# Side-chain changes in a minibinder against a DUF1285 protein

The target is a DUF1285 domain-containing protein from Bacillota, and the sequence used may be a single domain of it. Its site consists of a helix with exposed hydrophobic side chains, neighbouring strands and loops, and a border rich in arginine.

Target sequence: MYITEIKIGRDGKWYANGNEMFRLPIVNLFARHLERDENGGYYIHLREETFPVVVEDAPFYAIGIDESQEDLTLVFHDRQEMKITEPMKIHFVGDVPYITFRWEGDTRLSRGVYWRMSEYFEQRGDDIYIVPPKKN

Starting binder, a helical design of 70 residues: MEDKELEKDLEKLEEELEEIAEEYKNGGLSEDEAVEAIEELLDKFEEKFPNNAKELFQFVLGFFIDLGPR

The predicted pose of the binder on its target:
């Protein structure tokens, strides 16, 4: 089968020719090689090959949280992790919260993650920030 | 390189990728370990077949969508 389309759906899942990509370590590999062009288009740059990626909502989707003593860590559907080590602005599109991993507002927060993060919220003017606990 | 050699080594690559995916699924590999193992397999394949990057990329894409254990 020849693959002609890679898509990141509104659910944060990856699809090739409309089929869900089940093999998470390979999804993780491709997500690590995701790049964004100057026009806001996304593509994978893996080795010598580039391949466009259709993104329906955001390229990253935070579905889990690890509140270990070291840092506040988000876990993405693609199995990447993001440590929040300094205050981070939440970007709202309507009622949908986004944060920044690589590109401004590129990571959608699941409702569960958003709710669990609420103890770390600080209002700063008209904005809400996630403020991680300080390391002792 | 001959098409037969490429096909044989792609079949071997499929077996090796399947082993990594299974070990990851069973908790024997971390996220970073699984990705690193895959990268190493791709590096070795490209050293042997430097002019087949598109075929390798298409093969890896196809592996994602249909070859996992159910």
């Amino acid at each position: 089968m020849y693959i002609t389309e890679i898509k990141i759906g509104r659910d944060g899942k990856w699809y090739a020719n409309g089929n869900e990509m089940f093999r998470l370590p390979i999804v993780n590999l491709f997500a690590r090689h995701l790049e964004r062009d100057e026009n806001g288009g996304y593509y994978i740059h893996l080795r010598e090959e580039t391949f466009p990626v259709v993104v329906e909502d955001a390229p990253f989707y935070a579905i889990g949280i690890d509140e270990s003593q070291e840092d506040l860590t988000l876990v993405f559907h693609d199995r990447q992790e993001m440590k929040i080590t300094e205050p981070m602005k939440i970007h709202f599109v309507g009622d949908v919260p986004y944060i920044t991993f690589r590109w401004e507002g590129d990571t959608r927060l699941s409702r569960g993650v958003y709710w669990r993060m609420s103890e770390y919220f600080e209002q700063r003017g008209d904005d809400i920030y996630i403020v991680p606990p300080k390391k002792n | 390189m001959e098409d037969k050699e490429l096909e044989k080594d792609l079949e071997k690559l499929e077996e090796e990728l399947e082993e990594i995916a299974e070990e990851y699924k069973n908790g024997g590999l971390s996220e970073d370990e699984a990705v690193e193992a895959i990268e190493e397999l791709l590096d070795k394949f490209e050293e042997k077949f430097p002019n087949n990057a598109k075929e390798l990329f298409q093969f890896v894409l196809g592996f994602f969508i249909d070859l996992g254990p159910r």

All structures and binding effects here are computed, and it would take experiments to confirm them. Each mutant is made from, and compared with, the best design so far, called the working design.

## Around target R23, P25 and I26

Incorporating E18→H/Y24→R is predicted to reduce affinity sharply. In the starting binder, E18 forms a salt bridge with target R23, and Y24 rests against target P25. The mutant has no reliable modelled placement. Losing an acid and adding a positive charge near an arginine is a plausible cause, though neither change is isolated. The starting design stays.

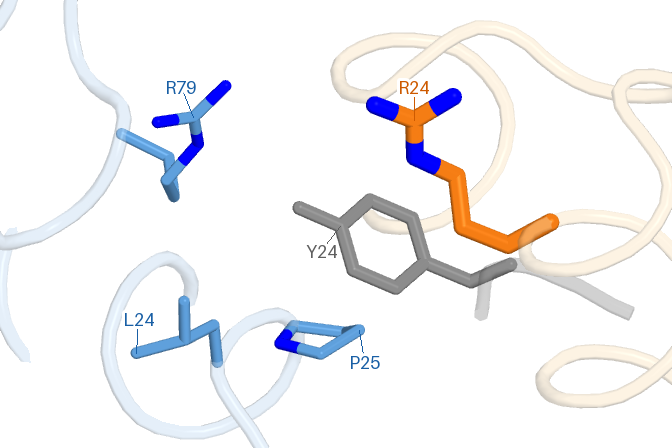
Y24→R near target L24, P25 and R79, with the old side chain gray, the new one orange and target residues blue. Throughout, dashed lines are the polar contacts of just the one model drawn; the text follows the consensus of the predictions, so the two can differ.

Carrying D43→E/F63→H, the binder forms a predicted interaction stronger than that of the working design. Binder residue 43 trades its salt bridge with target R47 for packing against it. H63 keeps the phenylalanine's contact with target I26 but leaves R23, and binder F64 gains target V27. These contacts do not show which change helps. Both are carried forward.

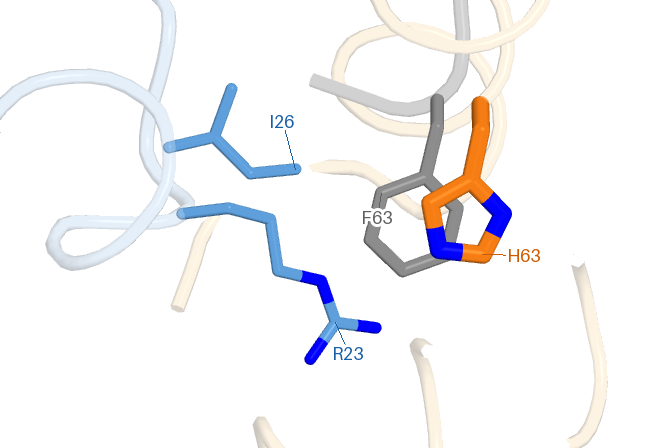
F63→H beside target R23 and I26.

## The ends of binder helix 3

In the D66→V/P69→M mutant, predicted recognition of the target is far poorer. Binder D66 has no steady partner and P69 only grazes target F22, yet the mutant cannot be placed with confidence. Direct contacts explain little here; the acid's charge or the proline's rigidity may matter. The pair is dropped.

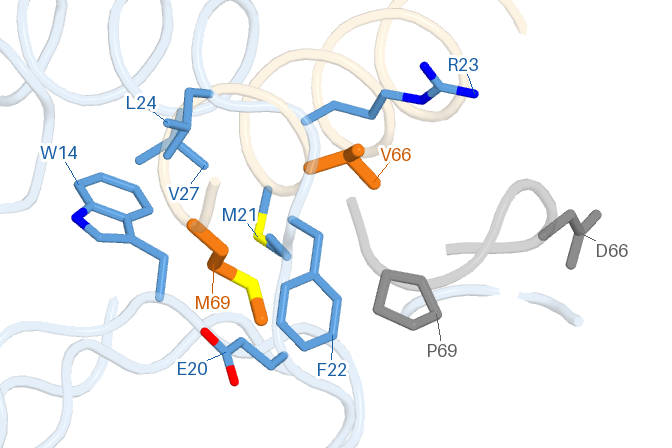
D66→V/P69→M laid onto the earlier design's pose, near target E20, M21, F22 and R23.

Incorporating P50→N is expected to cut affinity severely. Binder P50 lies in the loop before helix 3 and makes no lasting target contact, but with asparagine there, no dependable complex emerges. Proline restricts the backbone, so it may help hold the helices in position. It is retained.

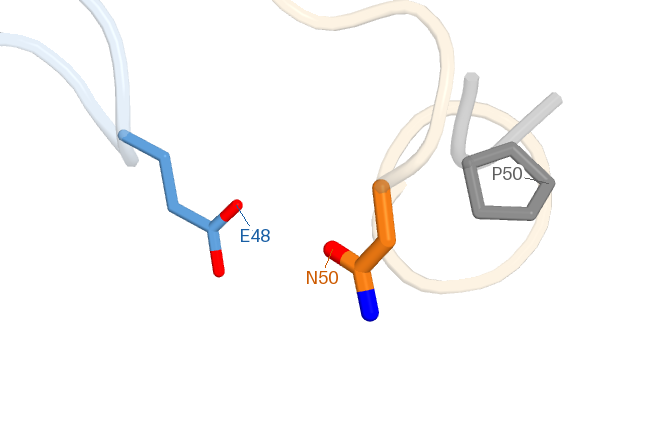
P50→N with target E48.

## Binder helices 1 and 2 beside target R23 and R47

Carrying A21→F, the binder forms a far stronger modelled interaction than the working design does. The alanine in helix 1 reaches only target R23, whereas the phenylalanine also covers P25 and I26. The large ring probably buries hydrophobic surface that a methyl group leaves open. F21 joins the working design.

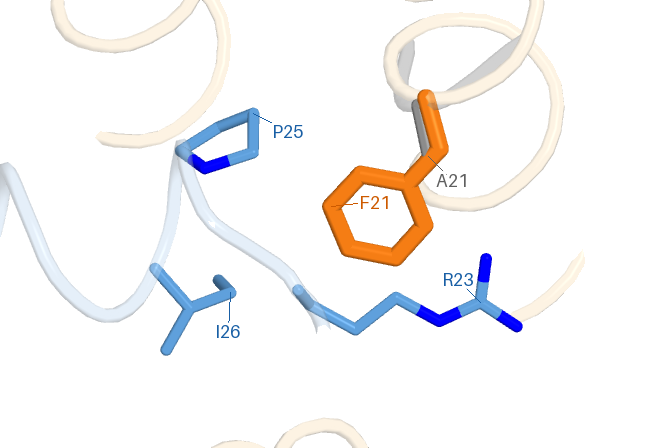
A21→F with target R23, P25 and I26.

In the E18→D/F21→L mutant, computed recognition is poorer. D18 keeps the salt bridge with target R23, and L21 meets the same residues as the ring, but binder I38 and V60 lose touch with target I26. The smaller side chains may loosen the fit around the target helix, although their effects cannot be separated. Neither is kept.

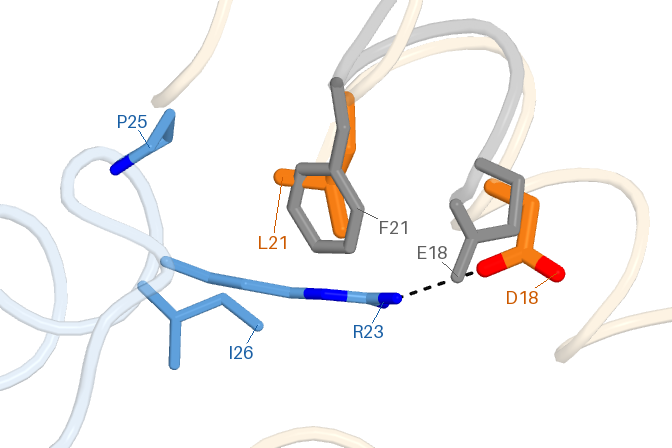
E18→D/F21→L with target R23, P25 and I26.

Incorporating E18→K/E43→W lowers predicted affinity. K18 gives up the salt bridge with target R23, while W43 still lies against R47. Binder F57 shifts from target L46 to I6, binder A53 leaves target E49, and binder V35 gains target P25. Reversing a charge beside an arginine is a likely cost, but the bulky tryptophan may contribute. The working design stands.

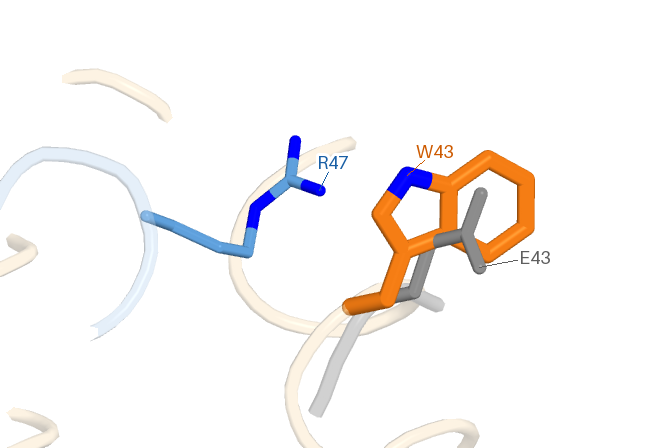
E43→W beside target R47.

## Binder helix 3 across the target's strands and loops

Carrying F64→A/I65→N, the binder is predicted to hold the target more strongly than the working design does. A64 loses the ring's contact with target F30, keeps M21 and I26, and makes a backbone-to-backbone hydrogen bond with F22, also seen in the starting complex. N65 exchanges packing against target M1, I3, A16 and N19 for a hydrogen bond to the A16 backbone. Binder I38 loses target I26. Better-seated hydrogen bonds may outweigh the lost packing, with the credit belonging to the pair. Both changes go forward.

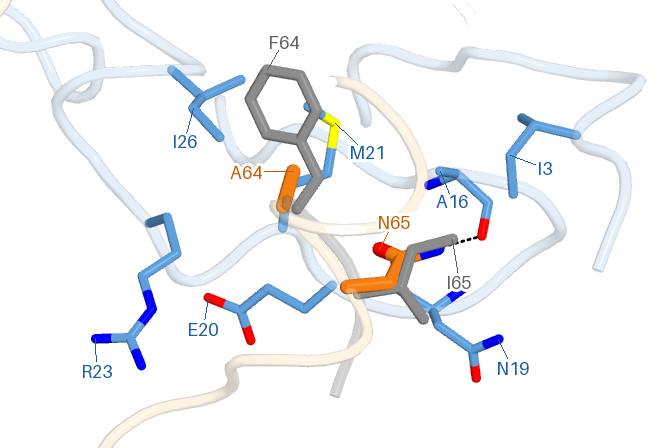
F64→A/I65→N among target I3, A16, N19, M21 and I26.

In the F57→I mutant, predicted recognition is about the same. Binder F57 sits among target I6, F30, I44, L46, E49 and F51; isoleucine loses I6 and I44 but adds R47. Binder K54 settles against target E49 and F51, and binder I38 against target L29, while binder V60 leaves target F30. Repacking appears to make up for the smaller hydrophobe. F57 stays.

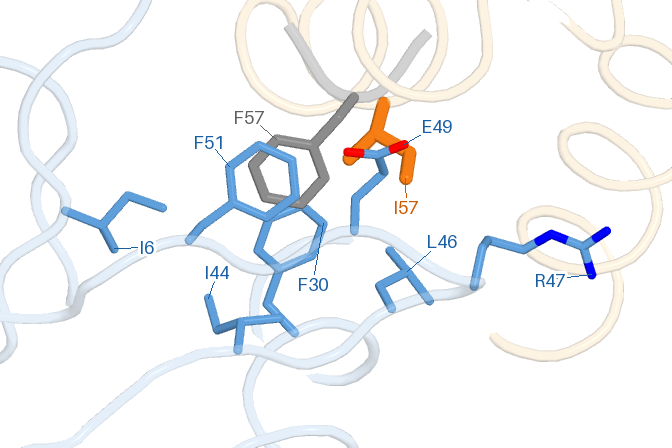
F57→I among target I6, F30, I44, L46, R47, E49 and F51.

Incorporating E36→D/K54→S is expected to leave affinity essentially unaltered. Neither acid at binder position 36, in helix 2, has a steady target partner. Position 54 hydrogen-bonds to target E49 through its backbone, which serine also supplies. The changes are not adopted.

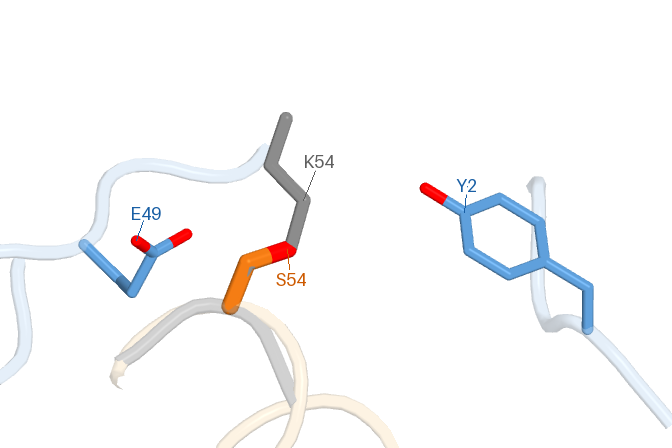
K54→S near target Y2 and E49.

Carrying F57→I/R70→K, the binder forms a computed interaction that roughly matches that of the working design. I57 again loses target I6 and I44, with the same adjustments elsewhere in the binder. At the binder's tail, R70 sits close to the like-charged target R23, whereas K70 has no settled contact. Easing that possible repulsion brings no evident benefit, and neither change is kept.

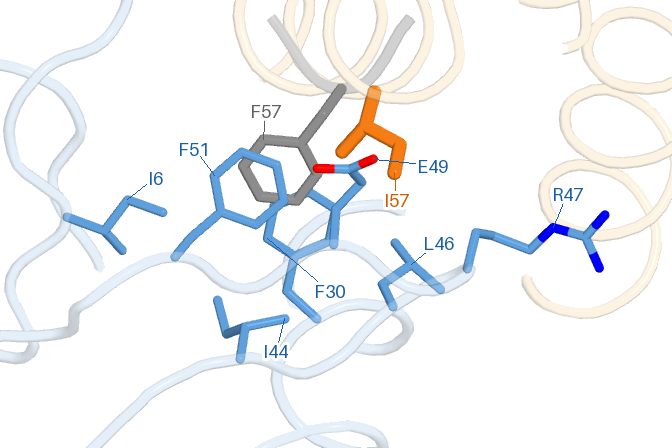
F57→I with target I6, F30, I44, L46, E49 and F51.

## Binder helix 2 against the target helix

In the V35→K mutant, modelled recognition is much poorer. Binder V35 nestles against target N28, L29 and R32. Lysine keeps only R32, bringing positive charges together, while binder D66 gains a contact with target F22. Lost packing and repulsion probably both contribute. V35 remains.

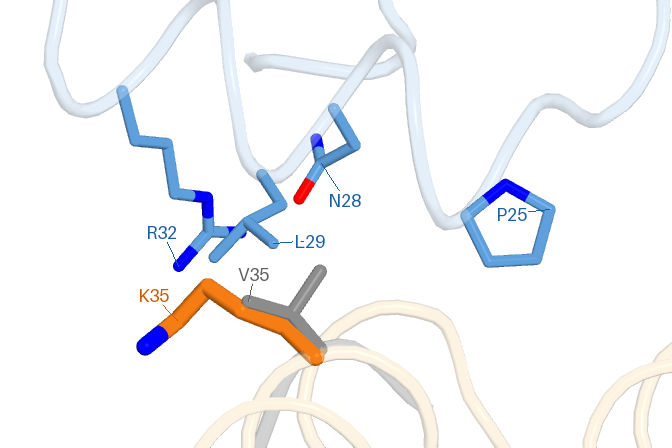
V35→K facing target P25, N28, L29 and R32.

Incorporating V35→I/E39→R is predicted to weaken binding greatly. I35 keeps target N28 and L29 and trades R32 for P25. Binder E39 lies against target L29 and hydrogen-bonds to H33, whereas arginine only brushes them. Binder N65 gains target M21. The lost hydrogen bond and added positive charge are plausible causes, but the larger residue at 35 cannot be excluded. Both are discarded.

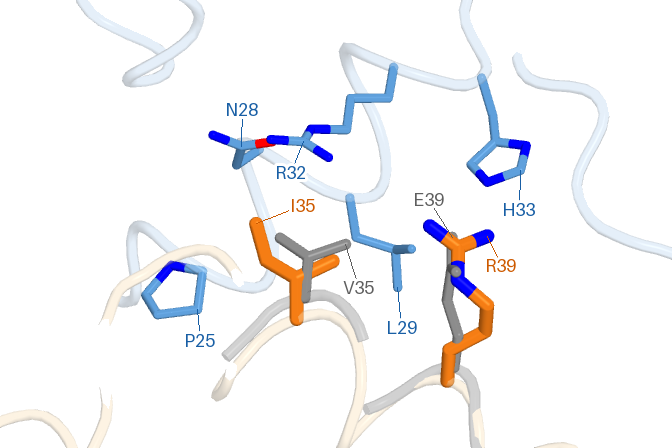
V35→I/E39→R along target P25, N28, L29, R32 and H33.

## The hydrophobic centre and its rim

Carrying L61→Y/P69→L, the binder forms a weaker predicted interaction than the working design does. Binder L61 fits among target I3, I6, M21 and F30, and tyrosine keeps only I3 and I6. L69 adds a contact with target R23. The larger, hydroxyl-bearing ring may suit this nonpolar hollow poorly, though losing the tail proline could also matter. L61 and P69 stay.

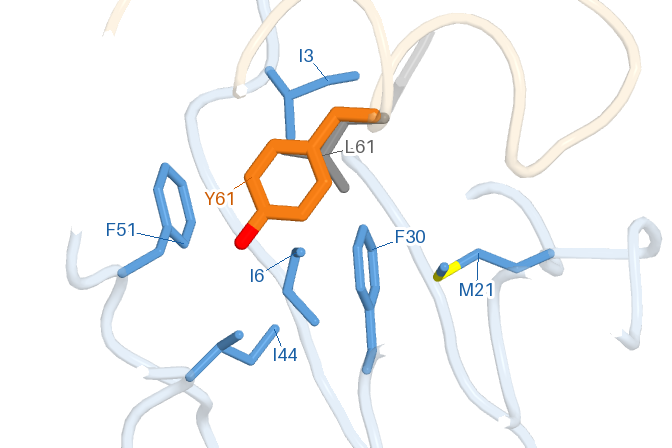
L61→Y among target I3, I6, M21 and F30.

In the E43→A mutant, computed recognition is essentially intact. Binder E43 leans on target R47, which alanine scarcely reaches. That contact seems dispensable, perhaps because binder E46 already pairs with R47. The working design keeps E43.

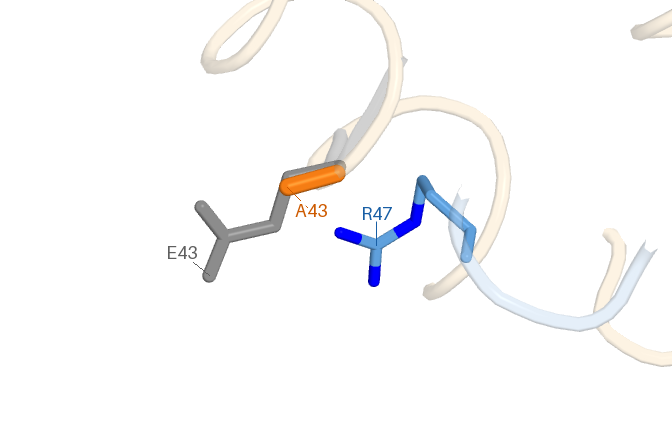
E43→A next to target R47.

Incorporating I38→M leaves predicted affinity about level. Binder I38 touches target P25, and the longer methionine extends to I26 and L29. Binder L42 gains target L46 and R47, but binder A34 loses target P25, and binder V60 loses target I26 and F30. Gains and losses appear to cancel, and I38 stays.

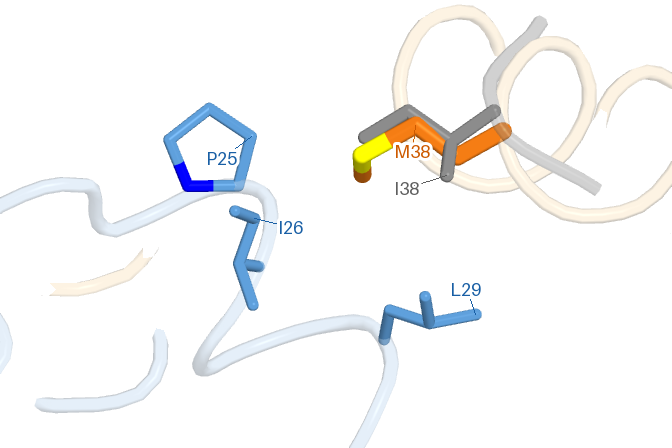
I38→M with target P25, I26 and L29.

## The whole interface

The best design carries A21→F/D43→E/F63→H/F64→A/I65→N. It is predicted to bind far better than the start, with a confidently modelled interface.

Final sequence: MEDKELEKDLEKLEEELEEIFEEYKNGGLSEDEAVEAIEELLEKFEEKFPNNAKELFQFVLGHANDLGPR

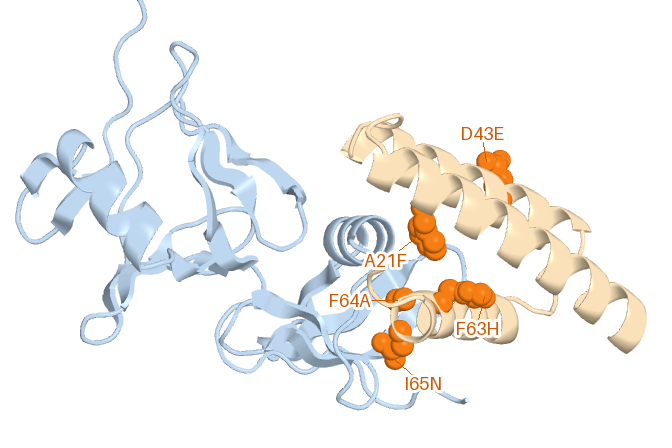
The final complex, with the target pale blue, the binder pale orange and side chains that differ from the start as orange spheres.

The predictions favor hydrophobic cover over the target helix and neighbouring strands. The clearest gain is an aromatic ring at binder position 21, spanning target R23, P25 and I26. Binder V35 supplies a compact nonpolar side chain against target L29, and binder L61 fills the hollow by target I3, I6, M21 and F30. Position 57 accepts phenylalanine or isoleucine, and position 38 isoleucine or methionine. Near the end of helix 3, small A64 and polar N65 are favored as a pair, both hydrogen-bonding to the target backbone.

Around this centre, the favored design sets binder E31, D32 and E46 against target R79, R32 and R47, respectively, and binder E39 against target H33. Binder positions 36, 43 and 54 tolerate the smaller side chains tried. The predictions argue against lysine at 35 and asparagine in place of P50. Less certainly, because the changes come in pairs, they also disfavor positive charge at 18, 24 or 39, tyrosine at 61, and the loss of P69.